Redesigning an antibody against a HindI endonuclease subunit-like domain

The surface covered by this antibody was helical, a patch of hydrophobic side chains bordered by acidic residues and lysines. It belonged to the Type I restriction enzyme HindI endonuclease subunit-like C-terminal domain-containing protein. Every structure and outcome here was computed, with nothing measured in a lab.

Target sequence, possibly one domain of the protein: MGIDYEEKAFYDILKSLSVKYDFSYPNDKMIELAKKAKEVVDSVASFPAWSQREDIKAELQVKLILLLAEFGCPPVANDQAYKEILEQAENFKNNTAAR

Starting antibody Fv: VH: QVQLVQSGAEVKKPGSSVKVSCKASGGTSSVYGISWVRQAPGQGLEWMGWIIPIIDLTNYAQKFQGRVIITADESSNTAYMELNSLKSEDTAVYYCAKQVLGADLKGPGGFASYIDIWGQGTMVTVSS VL: DIVLTQTPLSLPVSLGDQASISCRSSQSLLYSDGENYLHWYLQKPGQSPKLLIYKASNRASGVPDRFSGSGSGTDFTLKISRVEAEDLGVYFCSQSVGYGRSTFGAGTKLELK

In silico complex, binder last:
């Protein structure tokens, strides 16, 4: 797949949600989005206890939703799919950061 | 074309609360902020806080922390600002305004914005 | 909070004059995306503010090209090449570079002398 373990985790979230919300998104775009999502997470939440800082959590949320909007993901106008994609990405980061 | 329509003028007594609504219509993006800004008679503009409705994320100016509550109802495309424990110096025109958000996705440093569309304003008068 | 200092606070003009308004920031408004998040608004009497210039130099839709913005970092200027009657009102500079938290200059009243 040409992606690392953390990038694949986000890719798998996108793939799962594309089935749940019945949308199709180009696979190469999903891989690119997953790589950029990891970059955002790494840049914002690089230190232990980041999840206790409301300003950093807010920054992460905003950057992820802007990234999704930049990629037009999901490719249909569906506010619920959009919110769930963001929620799953945040859940992944919270679990990763707790380690 | 985005339009923001606010609720009507209000006259309140000190110690009471006010809740102003801001209905958005038009536009094609779900990712934006709504700021609340007030202007006392003959005075400048004072930012109160913002909400990003799609993620229900809020941020308040320190001066209003504990007195202001900003909310949104996505089903009606309406944001609300509630200001509690009103005083005479809270007499002002209250504006909602749509924020365009910008971020550098590759680095730390928060995010930035600008306001592109303002509501018509809501006069709130606080007097005995 | 980032403080914005506008000069002058009052700018009397004749129609057809060139006008220039300064906004100085206590901190750099250059964000990591390479843009300066300094914005200009006009509030005409009895109206809500309207966006003129965003990110230092970009004219908002429908804004005449007699309006121009310039500057970077901490020092910014709004210019009106030929003042018209519809340009009268109060001009505010604003920034929102830190987590979208806005601050405003005190305003510059453009008025007929």
């Amino acid at each position: 797949m040409g992606i690392d373990y953390e990038e694949k985790a986000f890719y798998d979230i996108l793939k799962s949600l594309s089935v749940k919300y019945d949308f199709s998104y180009p696979n190469d775009k999903m891989i690119e989005l997953a790589k950029k999502a990891k970059e955002v997470v790494d840049s914002v939440a690089s230190f232990p206890a980041w999840s206790q800082r409301e300003d950093i959590k807010a920054e992460l949320q905003v950057k992820l939703i802007l990234l999704l909007a930049e990629f037009g993901c999901p490719p249909v106008a569906n506010d619920q799919a959009y919110k769930e994609i963001l929620e799953q990405a945040e859940n992944f980061k919270n679990n990763t950061a707790a380690r | 074309q985005v339009q923001l329509v606010q609720s009507g003028a209000e006259v309140k007594k000190p110690g009471s609360s006010v809740k102003v609504s801001c209905k958005a219509s038009g536009g094609t993006s779900s990712v934006y902020g709504i700021s609340w800004v007030r202007q006392a008679p003959g005075q400048g503009l004072e930012w109160m806080g913002w909400i990003i409705p799609i993620i229900d994320l809020t941020n308040y100016a320190q001066k209003f922390q504990g007195r202001v509550i900003i909310t949104a109802d996505e089903s009606s495309n309406t944001a609300y600002m509630e200001l509690n424990s009103l005083k005479s110096e809270d007499t002002a025109v209250y504006y909602c305004a749509k924020q365009v958000l910008g971020a550098d996705l590759k680095g730390p440093g928060g995010f930035a914005s600008y306001i592109d569309i303002w509501g018509q304003g809501t006069m709130v008068t606080v007097s005995s | 909070d980032i403080v914005l200092t506008q000069t002058p606070l009052s700018l009397p003009v004749s129609l057809g004059d060139q006008a220039s308004i300064s906004c100085r920031s206590s901190q750099s408004l250059l964000y990591s995306d390479g843009e300066n998040y300094l914005h200009w608004y006009l509030q005409k009497p009895g109206q809500s503010p309207k966006l003129l210039i965003y990110k230092a130099s970009n004219r908002a839709s429908g804004v005449p090209d007699r309006f121009s913005g310039s500057g970077s970092g901490t020092d910014f200027t709004l210019k009106i090449s030929r003042v018209e009657a519809e340009d009268l009102g109060v001009y505010f500079c604003s920034q929102s570079v830190g987590y979208g938290r806005s601050t405003f200059g005190a305003g510059t009243k453009l008025e007929l002398k």

Numbering is sequential along each chain. Antibody residues are marked VH or VL, and unmarked residues are the target's.

At the start, VH Val31 in CDR-H1 and VH Ile54 and VH Ile55 in CDR-H2 covered the area around Ile65 and Tyr82. CDR-H3 lay across Val62, Leu66 and Leu67, its backbone hydrogen bonding to Glu59 and Lys63, while VL Tyr99 in CDR-L3 reached Asp55 and Glu59. Each variant was built on and compared with the best design so far, called the baseline.

With VH p.Leu57Phe/p.Leu105Val/p.Lys106Tyr, the modelled interface deteriorated. In CDR-H2, VH Phe57 added Asp55 to the existing Ala58 contact. In CDR-H3, VH Val105 traded Leu67 for Leu66, and VH Tyr106 lay against Lys36, Glu39 and Val40, where lysine had only grazed the surface. However, VH Leu101 left Leu66, VH Ala103 left Lys63, and the framework residue VH Glu74 lost its salt bridge to Lys83. These losses may have outweighed the gains.

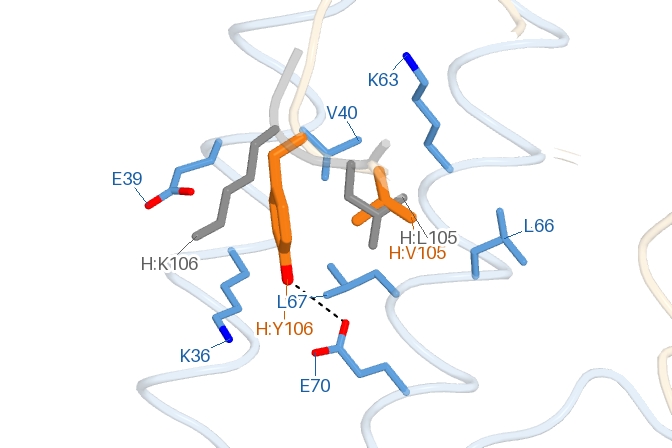
VH p.Leu105Val/p.Lys106Tyr near Lys36, Val40 and Leu66, with old side chains in gray, new ones in orange and target residues in blue. Throughout, dashed lines are the polar contacts of just the one model drawn; the description keeps to bonds found in a majority of the models.

VH p.Gly102Asp/p.Leu105Val/p.Lys106Tyr left predicted binding about the same and was not kept. The tyrosine again found Lys36, Glu39 and Val40, but the shorter valine gave up Leu67, so the two may have cancelled out. VH Asp102, like the glycine before it, only brushed Leu66.

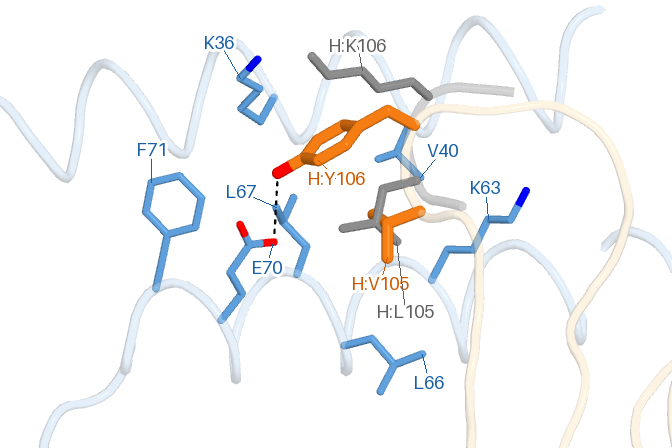
VH p.Leu105Val/p.Lys106Tyr beside Lys36, Val40, Lys63 and Leu67.

VH p.Val31Phe/p.Lys106Thr/p.Gly109Tyr was predicted to diminish binding. VH Phe31 kept Ile65 and Tyr82 but exchanged Leu66 for Ala69, and VH Thr106 stayed as peripheral as lysine. VH Tyr109 lost the glycine's backbone hydrogen bond to Glu59. Glycine allows backbone angles that other residues resist, which this loop may have needed.

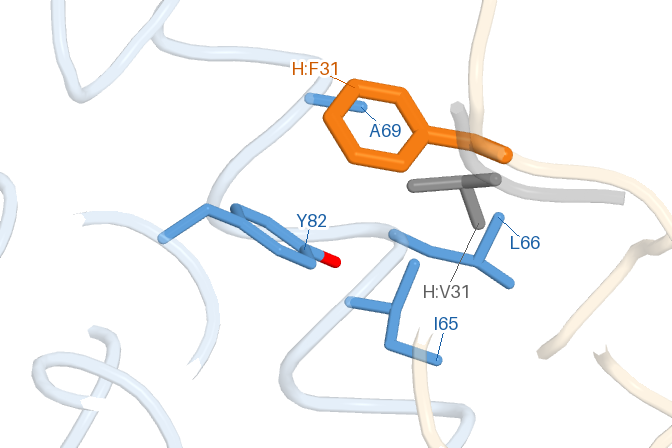
VH p.Val31Phe among Ile65, Leu66, Ala69 and Tyr82.

After VH p.Ile54Glu/p.Leu101Phe/p.Gly110Gln, the modelled interface deteriorated sharply. The antibody could not be placed reliably, so its new contacts were unknown. The replacements put a charge where isoleucine had rested on Tyr82 and Lys83, enlarged the side chain facing Leu66, and removed a glycine bonded to Glu59. Any of these could have contributed.

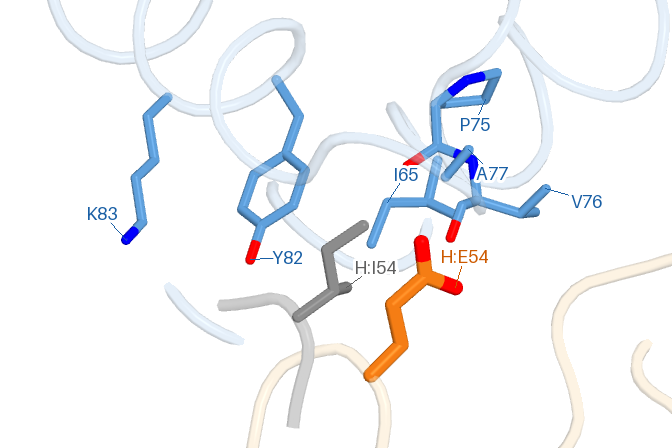
VH p.Ile54Glu with Ile65, Tyr82 and Lys83.

VH p.Ile55Tyr/p.Gly109Leu/VL p.Tyr31Ile was predicted to diminish binding greatly, and no trustworthy arrangement emerged. VH Ile55 had fitted against Gln61, Ile65 and Leu86, perhaps too snugly for a tyrosine, and VH Gly109 had bonded to Glu59. VL Tyr31, in CDR-L1, had only skimmed Lys63.

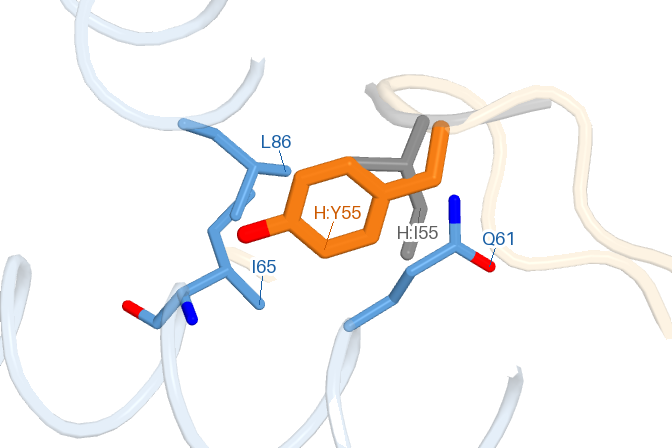
VH p.Ile55Tyr laid onto the earlier design's pose, near Gln61, Ile65 and Leu86.

The variant VH p.Ala103Tyr/p.Gly110Arg/VL p.Tyr99Asn made the modelled interface deteriorate. Where alanine had touched Lys63, VH Tyr103 nestled against Leu66 and Leu67 and hydrogen bonded to their backbone and to Glu70. But VH Arg110 lost the backbone bond to Glu59, and the short VL Asn99 held neither Asp55 nor Glu59. New bonds elsewhere apparently could not make up for a looser hold on this acidic edge.

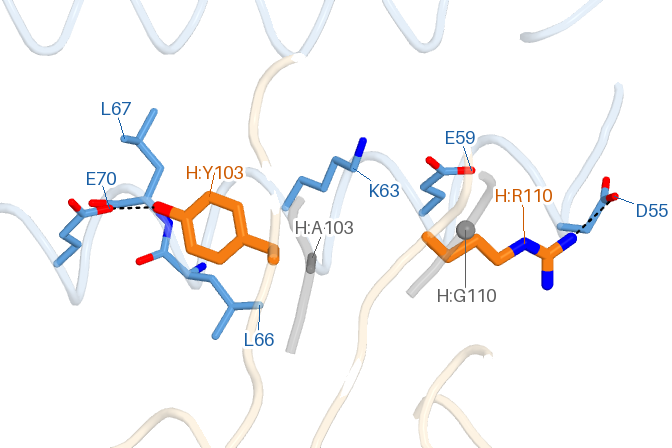
VH p.Ala103Tyr/p.Gly110Arg alongside Glu59, Leu66, Leu67 and Glu70.

For VH p.Gly109Leu/p.Phe111Gln/VL p.Tyr99Arg, predicted binding diminished steeply. All three original residues had contacted Glu59, and VH Phe111 had also covered Val62. Disturbing that cluster was a plausible cause, though the complex was too uncertain to inspect.

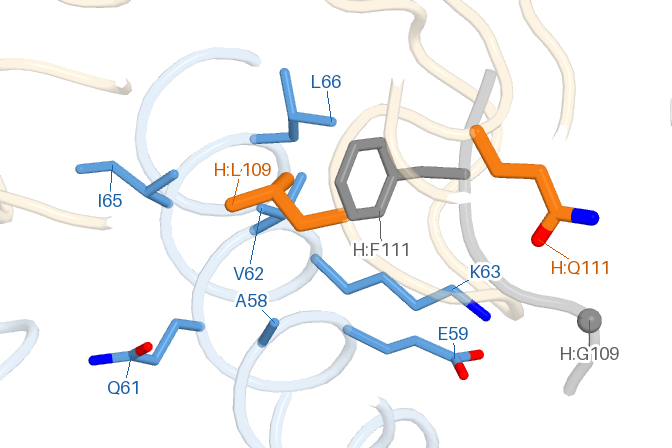
VH p.Gly109Leu/p.Phe111Gln superimposed on the earlier design's pose, by Glu59, Val62 and Lys63.

The modelled interface held roughly level with VH p.Leu101Gln/p.Gly102Ile/p.Leu105Phe, and the baseline stayed. VH Gln101 touched Val62 as well as Leu66, VH Ile102 remained marginal, and VH Phe105 added Val40 and Leu66 to leucine's contacts with Lys63 and Leu67. The contacts did not explain why broader coverage brought no benefit.

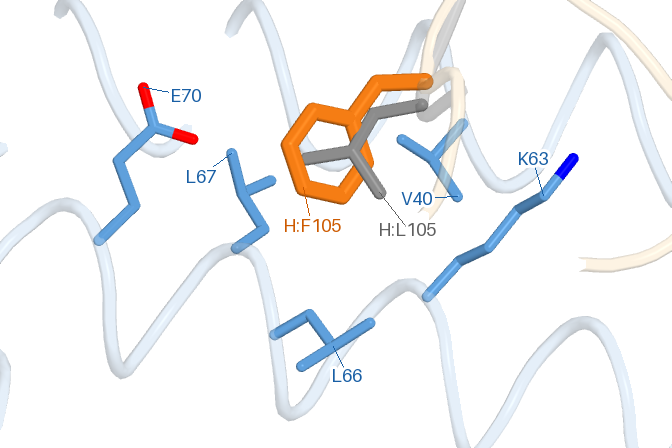
VH p.Leu105Phe facing Val40, Lys63, Leu66 and Leu67.

VH p.Leu101Glu/p.Leu105Phe/VL p.Tyr99Lys was predicted to diminish binding. The phenylalanine again spread over Val40, Leu66 and Leu67, but it and VH Ala103 both lost Lys63. VH Glu101 set a charge against hydrophobic Leu66, probably at a cost. VL Lys99 lost tyrosine's hold on Asp55 and Glu59, despite carrying the opposite charge to both.

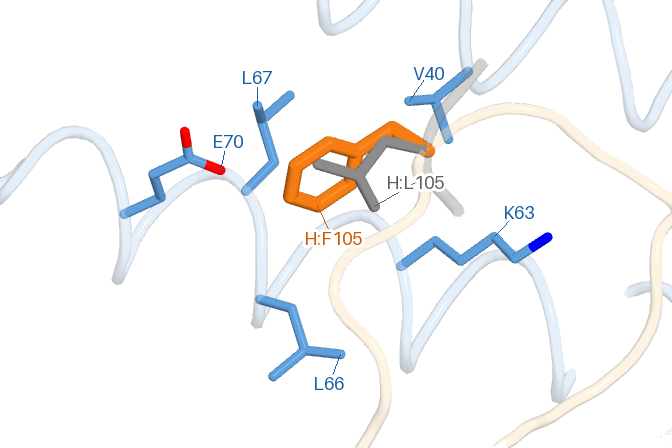
VH p.Leu105Phe with Val40, Leu66, Leu67 and Glu70.

With VH p.Val31Trp/p.Gly109Tyr/p.Gly110His, the modelled interface deteriorated severely, leaving no dependable pose. Tryptophan may have been too large for valine's place among Ile65, Leu66 and Tyr82, but both glycines that bonded to Glu59 were removed at the same time.

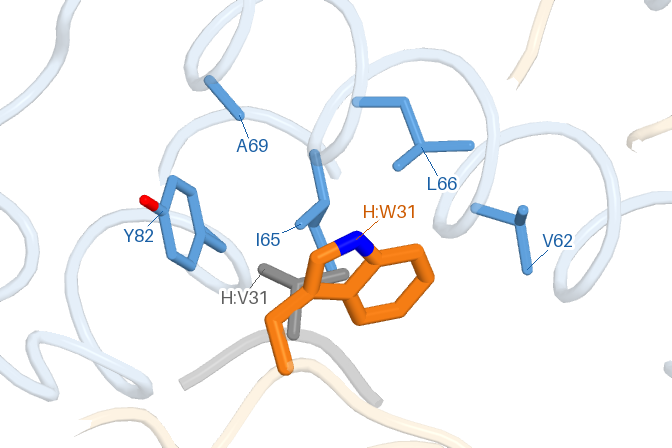
VH p.Val31Trp next to Ile65, Leu66 and Tyr82.

VH p.Lys106Tyr/VL p.Glu35Asp/p.Gly98Asn was predicted to boost binding and became the baseline. Lysine had scarcely reached Glu39 and Ser43, whereas VH Tyr106 lay on Lys36, Glu39 and Val40. An aromatic ring can cover both a valine and the carbon stems of charged side chains. The VL positions, in CDR-L1 and CDR-L3, made no lasting target contact before or after. Tyrosine was thus the likeliest contributor, perhaps helped by keeping VH Leu105, which both earlier variants with this tyrosine had shortened. An indirect VL effect remained possible.

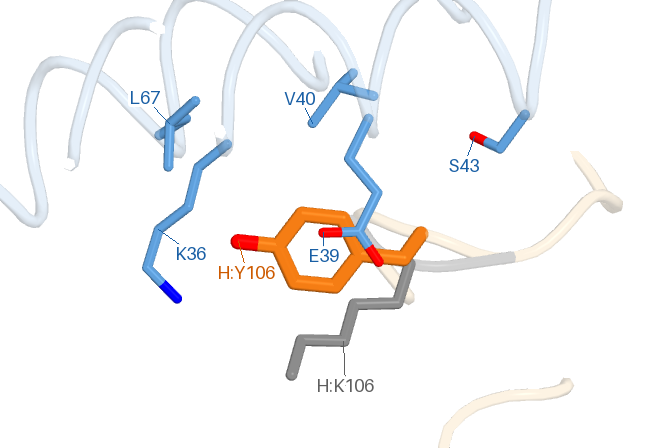
VH p.Lys106Tyr beside Lys36, Glu39, Val40 and Ser43.

On this baseline, VH p.Gly110Lys/p.Phe111Tyr/VL p.Tyr31Glu diminished predicted binding. VH Tyr111 still covered Glu59 and Val62, and VL position 31 stayed clear of the target. Yet VH Lys110 lost glycine's backbone bond to Glu59, and VL Tyr99 lost its own bond to that residue, again suggesting a sensitive local geometry.

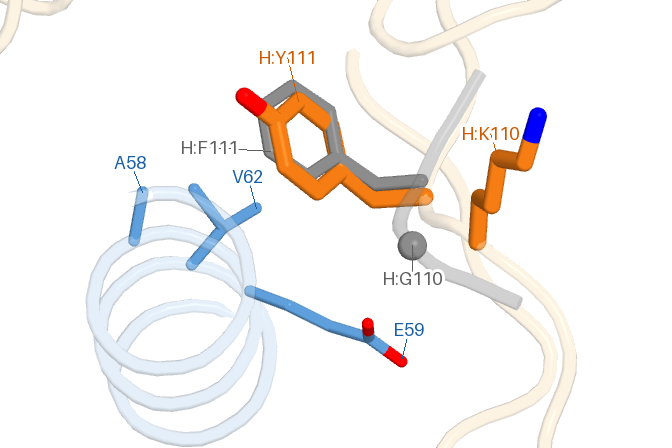
VH p.Gly110Lys/p.Phe111Tyr near Ala58, Glu59 and Val62.

With VH p.Leu57Phe/p.Leu101Val/VL p.Tyr31Phe, the modelled interface improved, and all three replacements entered the baseline. Their own contacts explained little: VH Phe57 sat on Ala58 as leucine had, VH Val101 drew back from Leu66, and VL Phe31 made no stable contact. Elsewhere, VH Ser30 gained Tyr82, VH Val31 gained Val62 and VH Ile54 gained Ile65, while VH Ile55 released Ile65 and Leu86. VH Glu74 also no longer sat close to the like-charged Asp79. The benefit may have come from this resettling.

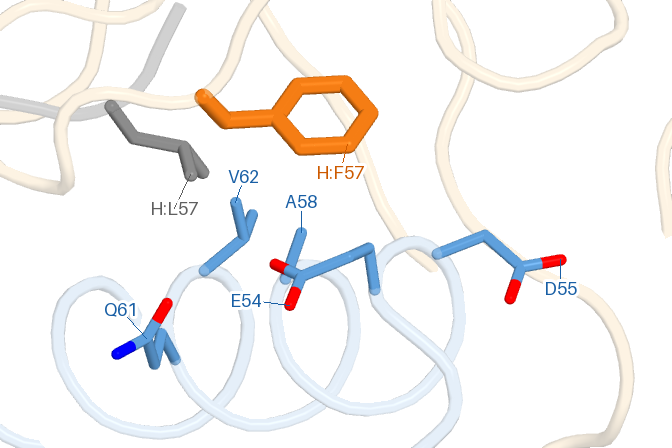
VH p.Leu57Phe with Asp55, Ala58 and Gln61.

VH p.Ile54Trp/p.Ala103Met/p.Phe111Leu was predicted to diminish binding. VH Trp54 hydrogen bonded to Asp79 but left Lys83, and its bulk may explain why VH Ser30 lost Asp79 and Tyr82 and VH Glu74 lost its salt bridge. VH Met103 reached beyond Lys63 to Glu59, Val62 and Leu66, while VH Leu111 largely vacated the phenylalanine's place on Ala58, Glu59 and Val62.

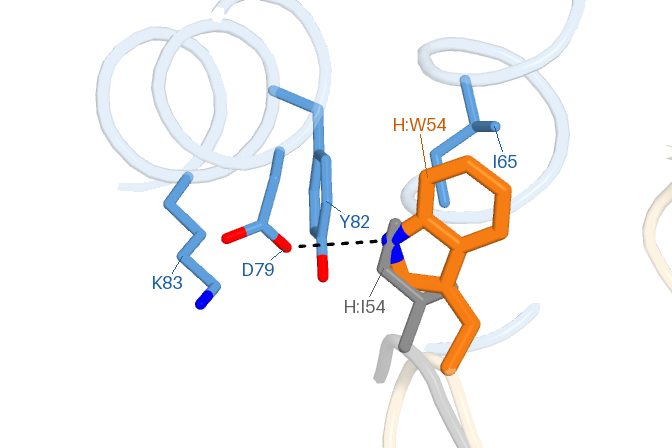
VH p.Ile54Trp among Ile65, Asp79, Tyr82 and Lys83.

Under VH p.Gly110Val/p.Phe111Ile/VL p.Ser102Ile, the modelled interface deteriorated. VH Val110 pressed on Glu59, which glycine by now only grazed. VH Ile111 kept Glu59 and Val62 but lost Ala58, and VL position 102 in CDR-L3 stayed off the target. Two adjacent branched side chains may have suited the loop less well than a flexible glycine and a flat ring.

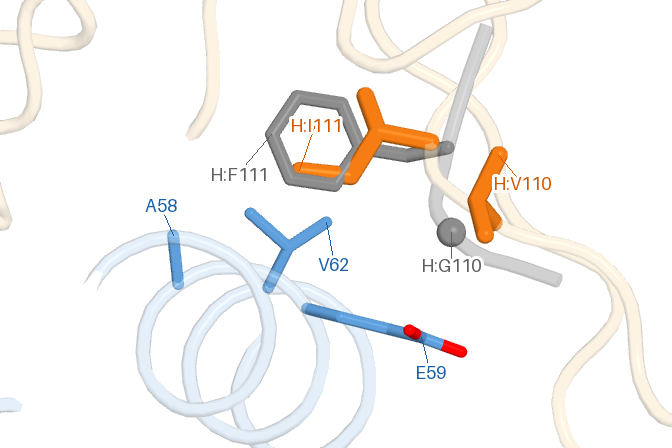
VH p.Gly110Val/p.Phe111Ile facing Ala58, Glu59 and Val62.

The best design overall carried VH p.Leu57Phe/p.Leu101Val/p.Lys106Tyr/VL p.Tyr31Phe/p.Glu35Asp/p.Gly98Asn. It was predicted to bind better than the starting antibody, with moderate confidence in its modelled interface.

Final sequence: VH: QVQLVQSGAEVKKPGSSVKVSCKASGGTSSVYGISWVRQAPGQGLEWMGWIIPIIDFTNYAQKFQGRVIITADESSNTAYMELNSLKSEDTAVYYCAKQVVGADLYGPGGFASYIDIWGQGTMVTVSS VL: DIVLTQTPLSLPVSLGDQASISCRSSQSLLFSDGDNYLHWYLQKPGQSPKLLIYKASNRASGVPDRFSGSGSGTDFTLKISRVEAEDLGVYFCSQSVNYGRSTFGAGTKLELK

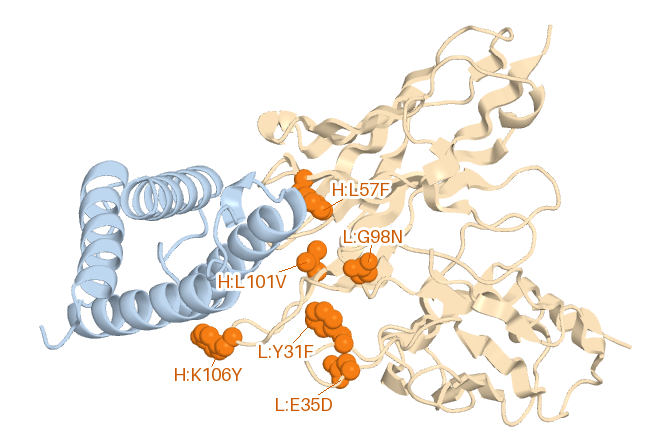
The whole final complex, with the target in pale blue, the antibody in pale orange and side chains that differ from the start as orange spheres.

Because replacements always came in groups, the lessons for single positions were inferences. The predictions favored compact hydrophobic side chains at VH 31, 54 and 55, over the region from Ala58 to Leu66 and around Tyr82, flanked by VH Ser30 bonding to Asp79 and VH Glu74 pairing with Lys83. They also favored tyrosine at VH 106 over Lys36, Glu39 and Val40, alongside leucine at VH 105 to reach Leu67. Phenylalanine at VH 57 and valine at VH 101 were favored as part of a combination. Around Glu59 and Lys63, the preference was for CDR-H3 backbone hydrogen bonds, glycines at VH 109 and 110, phenylalanine at VH 111 and tyrosine at VL 99. Every variant that altered any of those four fared worse. The predictions also argued against bulky rings at VH 31, 54 and 55, a larger side chain at VH 103, and positive charges substituted for the residues already holding Glu59.